The target was a DUF6429 domain-containing protein, possibly a single domain of it: MNNDLREKVKELTLILLYLTSWEEELLDMKYRRSWKGYDFGILDELADDDLISSGHRSKSVAITDAGINKAKVLLKKYEIEVN

The starting binder was an antibody Fv: VH: QVQLVQSGAEVKKPGSSVKVSCKASGYTFKDDFIHWVRQAPGQGLEWIGWIYPSYGVTEYNEKFKGKATITADESTNTAYMELSSLRSEDTAVYYCARGPTIGTLLYWGQGTLVTVSS VL: DIQMTQSPSTLSASVGDRVTITCRSSQSLNDTLNRGYLEWYQQKPGKAPKLLIYKASKLESGVPARFSGSGSGTEFTLTISSLQPDDFATYYCFQNYKSPFTFGQGTKVEVK

The predicted pose of the binder on its target:
């Protein structure tokens, strides 16, 4: 997979994480979480970019505020209408 | 330290256009939203739109679609707003602002007064 | 579009007074992740606005502790616990919940 294609896969993965996410409350804080149903290497890169936070022993990740913001911009870039 | 420096004041005739620049220093435009906000003399603040320079994605207040065009040049770390078909009602101070999240206006430029008079 | 209405439009106060400014939105600014997509800005004549409060109640770094924000849903309040000479300014609420983002009309706090 070349670098250009890998970047698109990362973008699409972040979009999918956001679109399939749910809200969860933990310790008086609300988080947006999504399942780890994607390539491990891509999820690690998204975590390294501070777009998601991988939970210990969790089958899900939390999407950070930065991740939510970037996902919303990417939805506009890909012309995906959501509400 | 993050700074946004805007181009100088402009005096324009009705029907002309103007392009205001907003140069950032102390950081690059990566992963940031650059907003434009206007303030007519003696009036409140009005949000025009934003650009996310990394992807070139924009969003506009519908009121300013066709009036304002927001662009960015990452190589010069500069955002621009062009106002077309200027009218006296477009007389205002125009601010650029940046924030790490969508819609938070943390750092502001000094403002650019655009005066439209015949 | 979400309409933002501030009250009062003008407020005369003295140093040491407790000042309260209210902002009402035409629709709820909350989602379940955040209390409110509402910010407060201070502006002095000839100057750019300055962020005071974000997410309805969070104090921005470097802003004096006498400033506080509260509220949720459609009603929000900025409070200055003991007004200082530096606080005579115009204050704006701002919603960033839904595009177009909109400001309230402003509240001018002036010397009594």
């Amino acid at each position: 997979m070349n670098n250009d294609l890998r970047e698109k896969v990362k973008e699409l993965t972040l979009i999918l994480l956001y679109l399939t996410s749910w809200e969860e409350e933990l310790l008086d804080m609300k988080y947006r979480r999504s399942w780890k149903g994607y390539d491990f290497g891509i999820l690690d890169e998204l975590a390294d970019d501070d777009l998601i936070s991988s939970g210990h022993r969790s089958k899900s990740v939390a999407i950070t505020d930065a991740g939510i913001n970037k996902a919303k911009v990417l939805l506009k870039k890909y012309e995906i209408e959501v509400n | 330290q993050v700074q946004l420096v805007q181009s100088g004041a402009e005096v324009k005739k009705p029907g002309s256009s103007v392009k205001v620049s907003c140069k950032a220093s102390g950081y690059t435009f990566k992963d940031d939203f650059i907003h434009w906000v206007r303030q007519a003399p003696g009036q409140g603040l009005e949000w025009i739109g934003w650009i996310y320079p990394s992807y070139g994605v924009t969003e506009y207040n519908e009121k300013f679609k066709g009036k304002a065009t927001i662009t960015a040049d990452e190589s010069t770390n500069t955002a621009y707003m062009e106002l077309s078909s200027l009218r006296s009602e477009d007389t205002a101070v125009y601010y650029c602002a940046r924030g790490p999240t969508i819609g938070t206006l943390l750092y502001w430029g000094q403002g650019t007064l655009v005066t439209v008079s015949s | 579009d979400i309409q933002m209405t501030q009250s009062p439009s003008t407020l005369s106060a003295s140093v040491g007074d407790r000042v309260t400014i209210t902002c009402r939105s035409s629709q709820s600014l909350n989602d379940t992740l955040n209390r409110g997509y509402l910010e407060w800005y201070q502006q002095k004549p000839g100057k750019a606005p300055k962020l005071l409060i974000y997410k309805a109640s969070k104090l921005e770094s470097g802003v004096p502790a006498r400033f506080s924000g509260s509220g949720s849903g459609t009603e929000f309040t900025l409070t200055i616990s003991s007004l200082q000479p530096d606080d005579f300014a115009t204050y704006y609420c701002f919603q960033n919940y839904k595009s177009p983002f909109t400001f309230g009309q402003g509240t001018k706090v002036e010397v009594k």

The site had a helical part, where target Val73 and Leu74 lay among Asp65, Asn69, Lys70, Lys76 and Lys77, and a strand part including Glu23, Lys30 and Arg32. The heavy chain covered the helical surface, while light-chain CDR-L1 reached the strands. Residues are numbered sequentially along each chain. All structures and binding effects described here were computed, not measured. Each variant was built on, and compared with, the best design so far, called the parent.

The first substitution, heavy-chain Tyr55Lys, replaced a CDR-H2 ring lying against target Lys70, Val73, Leu74 and Lys77. The variant was predicted to bind worse, and no reliable pose emerged. Lysine probably suited the spot poorly because it gave up a broad packing surface and put positive charge among target lysines.

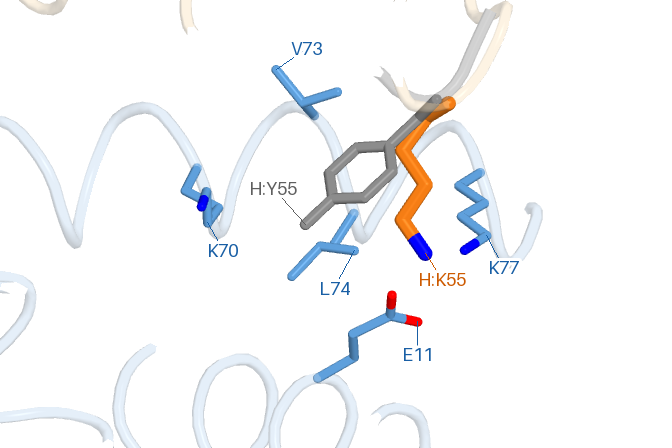
Heavy-chain Tyr55Lys overlaid on the parent's pose near target Glu11, Lys70, Val73, Leu74 and Lys77, with the old side chain gray, the new one orange and target residues blue. In every panel, a dashed line is a polar contact in that particular model; the text follows the consensus of the predictions, so the two can differ.

Light-chain Lys58Asn changed a CDR-L2 residue with no consistent target contact. Predicted binding was essentially unchanged, so the parent stayed. The asparagine also stood clear of the target, although light-chain Leu33 lost its packing against target Lys30.

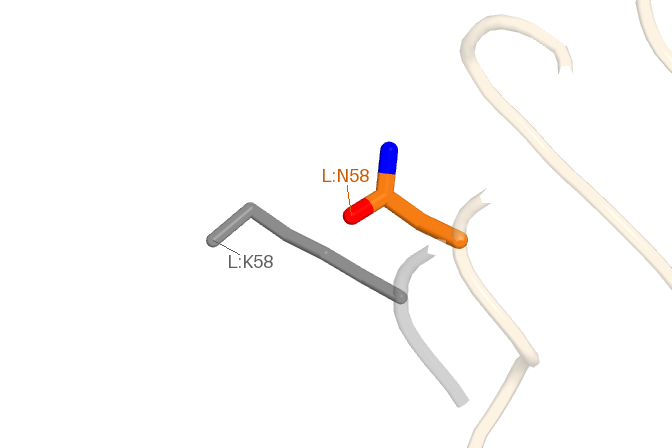
Light-chain Lys58Asn, with no target residue close enough to draw.

The next variant combined heavy-chain Thr101Asp with light-chain Thr32Asp and Asn34Asp. Thr101, in CDR-H3, had rested against target Asn69. In CDR-L1, Thr32 had hydrogen-bonded to target Glu23 and, through backbone, to Lys30, while Asn34 had no steady partner. The modelled interaction got stronger, and this became the parent. Asp101 hydrogen-bonded to target Asn69, Asp32 formed a salt bridge with target Arg32, and Asp34 formed one with target Lys30. Charge pairing plausibly outweighed the repulsion between Asp32 and nearby target Glu23, though the individual contributions could not be separated.

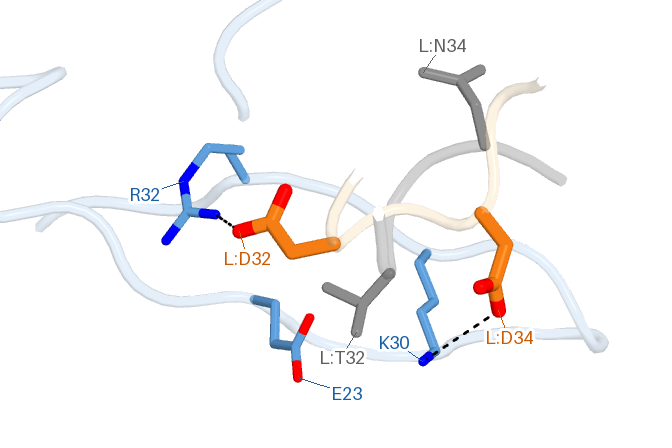
Light-chain Thr32Asp and Asn34Asp with target Glu23, Lys30 and Arg32.

Heavy-chain Val57Leu enlarged a CDR-H2 side chain touching target Val73, Lys76 and Lys77. It ranked about level with the parent and was not kept. Leucine retained the lysine contacts but lost Val73. Heavy-chain Tyr52 and Tyr55 gained hydrogen bonds to target Lys70 while Asp101 lost its bond to Asn69, so gains and losses may have cancelled.

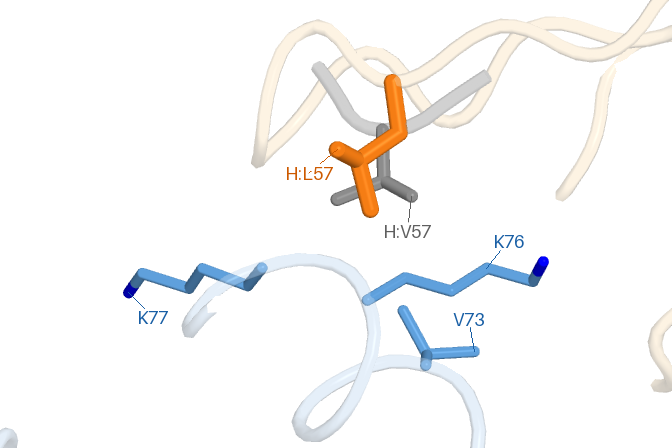
Heavy-chain Val57Leu with target Val73, Lys76 and Lys77.

Heavy-chain Tyr52Phe, at a CDR-H2 ring contacting target Val73, was paired with light-chain Asp32Gly, at the partner of target Arg32. Predicted binding was much weaker, with no dependable pose. Glycine could not form the salt bridge and phenylalanine lacked the tyrosine hydroxyl, so either loss might have mattered.

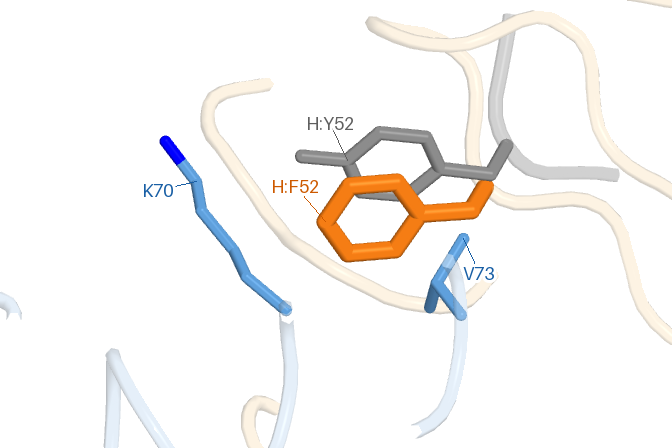
Heavy-chain Tyr52Phe with target Lys70 and Val73.

Light-chain Arg35Asn removed a CDR-L1 arginine that formed a salt bridge with target Asp65 and a hydrogen bond to the backbone of target Lys30. This variant was predicted to bind more tightly and was carried forward. Asn35 made no lasting contact. Elsewhere, heavy-chain Ile102 gained a backbone hydrogen bond to target Asn69 and light-chain Leu33 packed against Glu23, while heavy-chain Glu59 lost a salt bridge with Lys76. Removing a bulky cation near target Lys30 may have let the loops settle better, a reminder that a salt bridge need not be a net benefit.

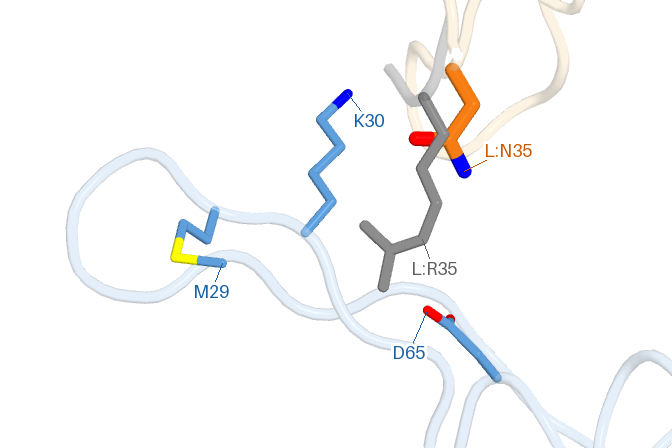
Light-chain Arg35Asn with target Met29, Lys30 and Asp65.

Heavy-chain Tyr52Phe was then combined with heavy-chain Ile102Leu and light-chain Leu33Phe. Tyr52 had touched target Val73, Ile102 had made the backbone bond to Asn69, and Leu33 had lain against Glu23, Lys30 and Tyr31. The variant ranked far lower and could not be placed with confidence. The repeat of Tyr52Phe cast suspicion on losing that hydroxyl, but a reshaped residue 102 or a crowding ring at 33 could also have been responsible.

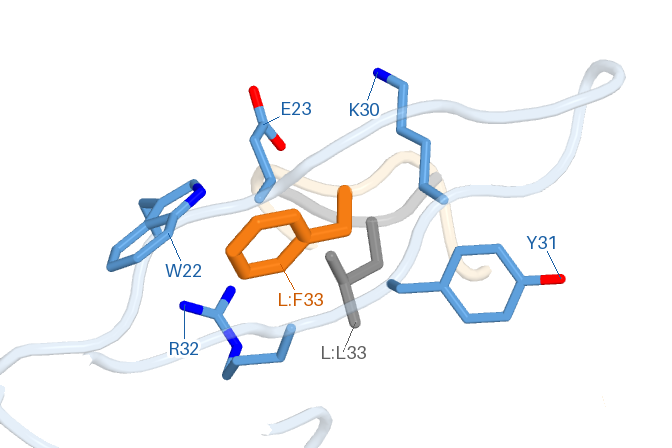
Light-chain Leu33Phe overlaid on the parent's pose near target Trp22, Glu23, Lys30, Tyr31 and Arg32.

Heavy-chain Phe33Gln and light-chain Asp32Asn altered a CDR-H1 ring covering target Asn69 and Val73, and the aspartate paired with target Arg32. The modelled interaction became much weaker, leaving no trustworthy pose. Nonpolar packing and charge pairing were presumably both compromised, in unknown proportions.

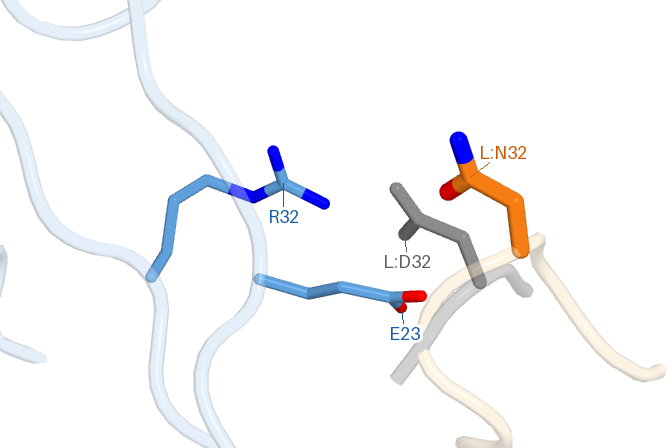
Light-chain Asp32Asn overlaid on the parent's pose near target Glu23 and Arg32.

Heavy-chain Asp101Thr with light-chain Asp32Thr and Asp34Asn restored the original residues opposite target Asn69, Arg32 and Lys30, respectively. This variant was predicted to bind more weakly. Thr101 packed against Asn69 without a hydrogen bond, Thr32 bonded to target Glu23 again, and Asn34 only grazed Lys30. The reversal supported the value of the aspartates as a group.

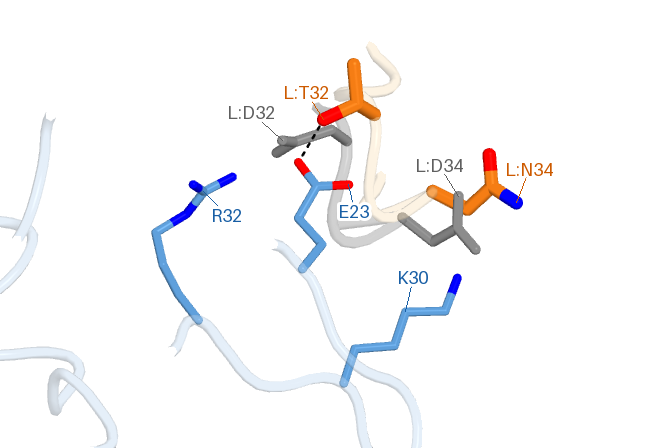
Light-chain Asp32Thr and Asp34Asn with target Glu23, Lys30 and Arg32.

Heavy-chain Ile34Val in CDR-H1 and Leu105Met in CDR-H3 changed residues that had no steady contact with the target. Predicted binding was stronger, and both substitutions entered the parent. Neither new residue engaged the target, but heavy-chain Glu59 recovered its salt bridge with target Lys76. A change in the packing that supported the loops was a possible cause.

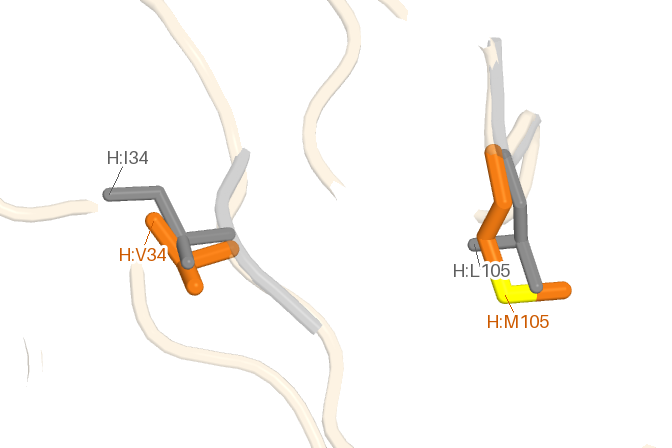
Heavy-chain Ile34Val and Leu105Met, with no target residue within drawing range.

Heavy-chain Val34Ile reversed one of those non-contacting substitutions, while light-chain Asp32Val and Asp34Asn removed the partners of target Arg32 and Lys30. The variant was predicted to bind far worse and had no convincing pose. Earlier designs had held a pose with heavy-chain Ile34 and light-chain Asn34, which made nonpolar Val32 between charged target residues a reasonable but unproven suspect.

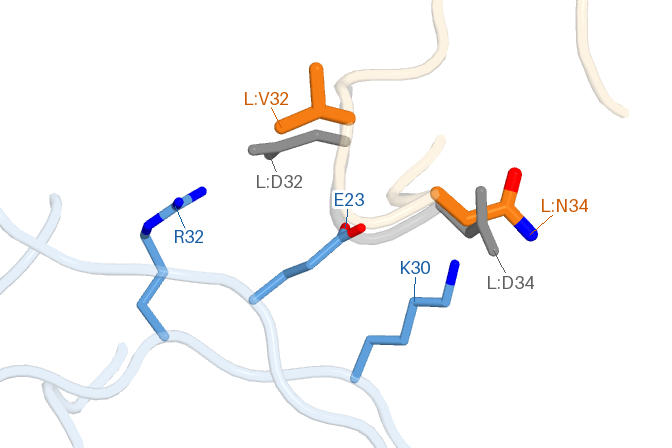
Light-chain Asp32Val and Asp34Asn overlaid on the parent's pose near target Glu23, Lys30 and Arg32.

Another variant joined heavy-chain Tyr55Lys and Ile102Tyr with light-chain Lys55Tyr. Tyr55 had covered the patch around target Leu74, Ile102 had contacted Asn69 and Lys72, and light-chain Lys55, in CDR-L2, had formed a salt bridge with Asp65. It ranked much lower, and its placement was uncertain. Tyr55Lys had already been unfavorable alone, and extra bulk at 102 or the loss of the Asp65 partner may have added to the cost.

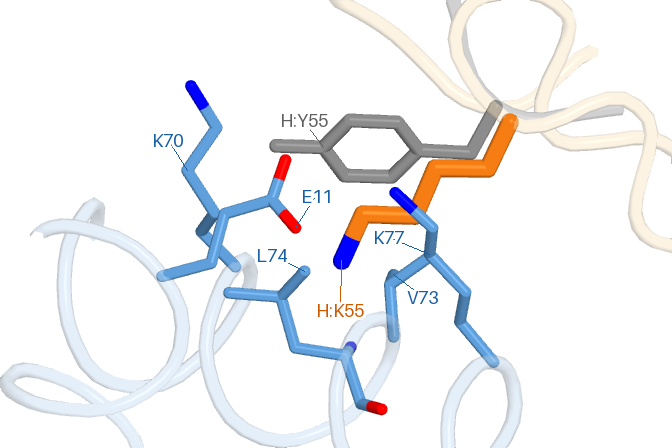
Heavy-chain Tyr55Lys overlaid on the parent's pose near target Glu11, Lys70, Val73, Leu74 and Lys77.

Heavy-chain Tyr55Phe removed only the hydroxyl from the ring that lay against target Lys70, Val73, Leu74 and Lys77. The modelled interaction got weaker. Phenylalanine touched the same residues, so the contacts did not explain the drop. The hydroxyl may have suited the polar rim of this patch, near target Glu11.

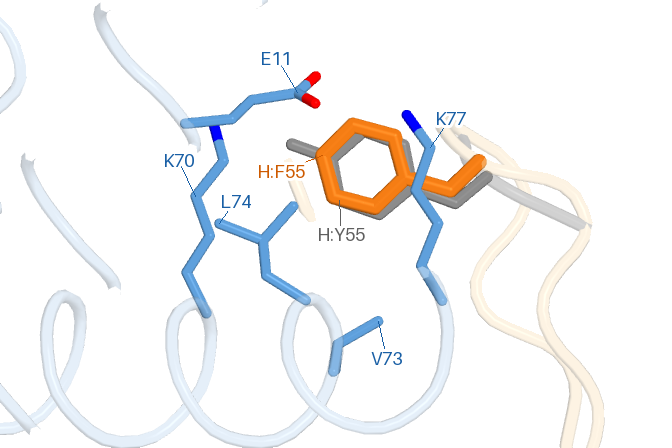
Heavy-chain Tyr55Phe with target Glu11, Lys70, Val73, Leu74 and Lys77.

Heavy-chain Phe29Tyr and Asp31Asn, both in CDR-H1, came together with light-chain Tyr37Lys in CDR-L1. Phe29 had no regular target contact, Asp31 had a salt bridge with target Lys70, and Tyr37 brushed Lys72. The combination was predicted to bind better and became the parent. Asn31 only skimmed Lys70, and Tyr29 and Lys37 had no steady partners. Heavy-chain Phe33 gained packing against target Asn69 while Tyr55 lost Val73. These shifts offered no clear explanation for the gain.

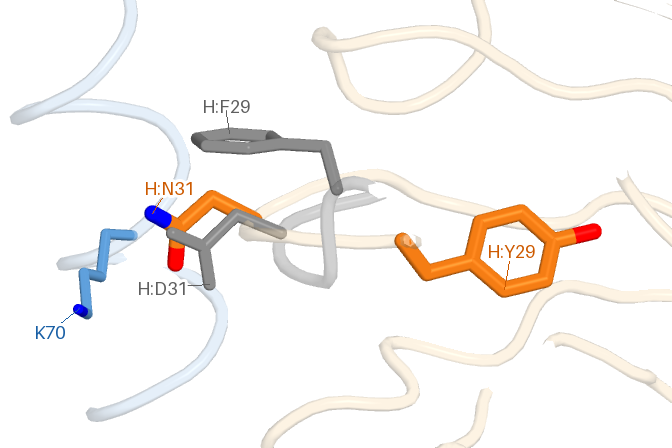
Heavy-chain Asp31Asn and Phe29Tyr with target Lys70.

Heavy-chain Pro53Val replaced a CDR-H2 proline that did not consistently reach the target. The variant ranked higher and was kept. Valine also stayed out of contact, but heavy-chain Asn31 gained a hydrogen bond to the backbone of target Ala66, while Asp101 lost packing against Asn69. Releasing proline's backbone constraint may have allowed the neighboring loops to adjust.

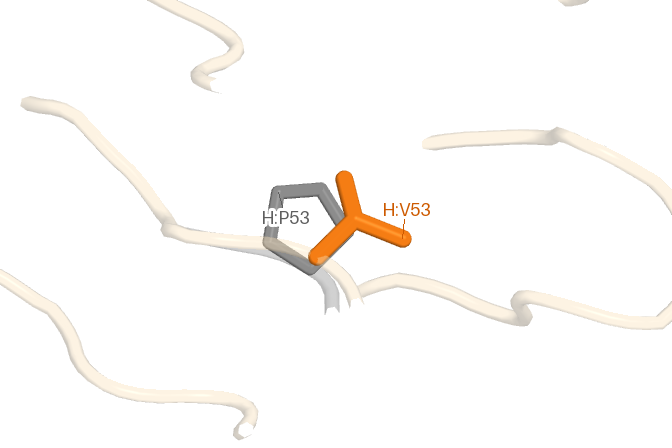
Heavy-chain Pro53Val, with no target residue near enough to show.

Heavy-chain Lys30Met, Phe33Trp and Trp50Tyr were tried together. Lys30 had formed a salt bridge with target Asp49, Phe33 had covered Asn69 and Val73, and Trp50, in CDR-H2, had lightly touched Val73 and Lys76. Predicted binding was far weaker, with no credible pose. The lost charge pair and the resized rings around target Val73 were all plausible causes.

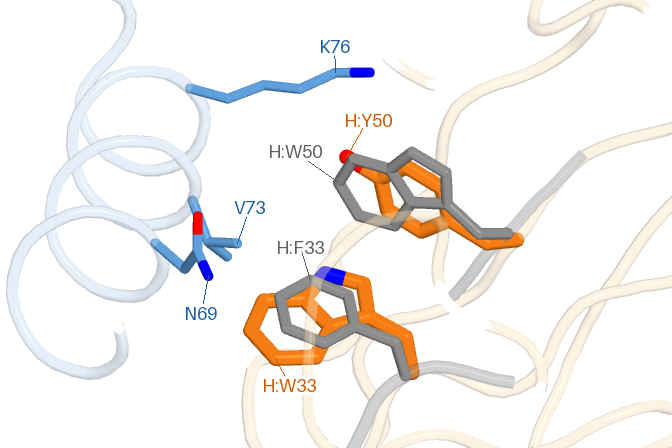
Heavy-chain Phe33Trp and Trp50Tyr with target Asn69, Val73 and Lys76.

The best design overall was therefore the Pro53Val variant, which ranked far higher than the start and had a confidently predicted interface. It carried heavy-chain Phe29Tyr, Asp31Asn, Ile34Val, Pro53Val, Thr101Asp and Leu105Met, and light-chain Thr32Asp, Asn34Asp, Arg35Asn and Tyr37Lys.

Its sequences were: VH: QVQLVQSGAEVKKPGSSVKVSCKASGYTYKNDFVHWVRQAPGQGLEWIGWIYVSYGVTEYNEKFKGKATITADESTNTAYMELSSLRSEDTAVYYCARGPDIGTMLYWGQGTLVTVSS VL: DIQMTQSPSTLSASVGDRVTITCRSSQSLNDDLDNGKLEWYQQKPGKAPKLLIYKASKLESGVPARFSGSGSGTEFTLTISSLQPDDFATYYCFQNYKSPFTFGQGTKVEVK

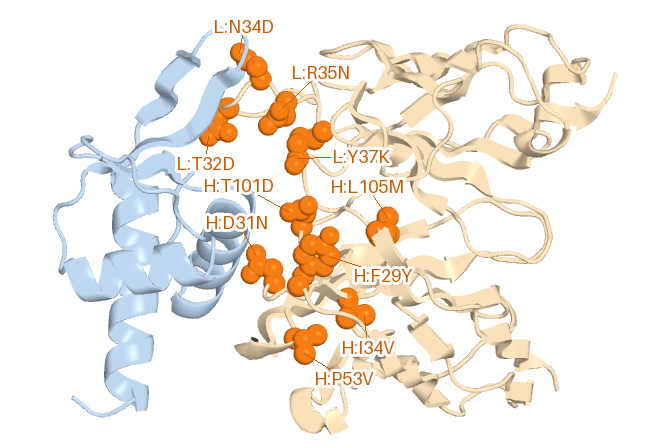
The final complex, with the target pale blue, the binder pale orange and side chains that differ from the start as orange spheres.

On this target, the predictions favored aromatic and aliphatic cover for the helix around Val73, supplied by heavy-chain Phe33, Tyr52, Tyr55 and Val57. Tyrosine was preferred at 55, where it hydrogen-bonded to target Glu11 in the final model, while leucine was tolerated at 57. Heavy-chain Asp101 and the Ile102 backbone provided hydrogen bonds to target Asn69, and heavy-chain Asn31 reached the Ala66 backbone.

Around that core, the predictions favored complementary charges: light-chain Asp32 and Asp34 facing target Arg32 and Lys30, with Leu33 packed between them. The best design also retained heavy-chain Lys30 against target Asp49, heavy-chain Glu59 against Lys76 and light-chain Lys55 against Asp65. Asparagine was preferred to arginine at light-chain 35, and valine to proline at heavy-chain 53, although neither new residue made steady contact.

The clearest choices to avoid were lysine or phenylalanine at heavy-chain 55. The predictions also disfavored every variant that replaced light-chain Asp32 or heavy-chain Phe33 or Tyr52, a less certain warning because those substitutions were never tested alone.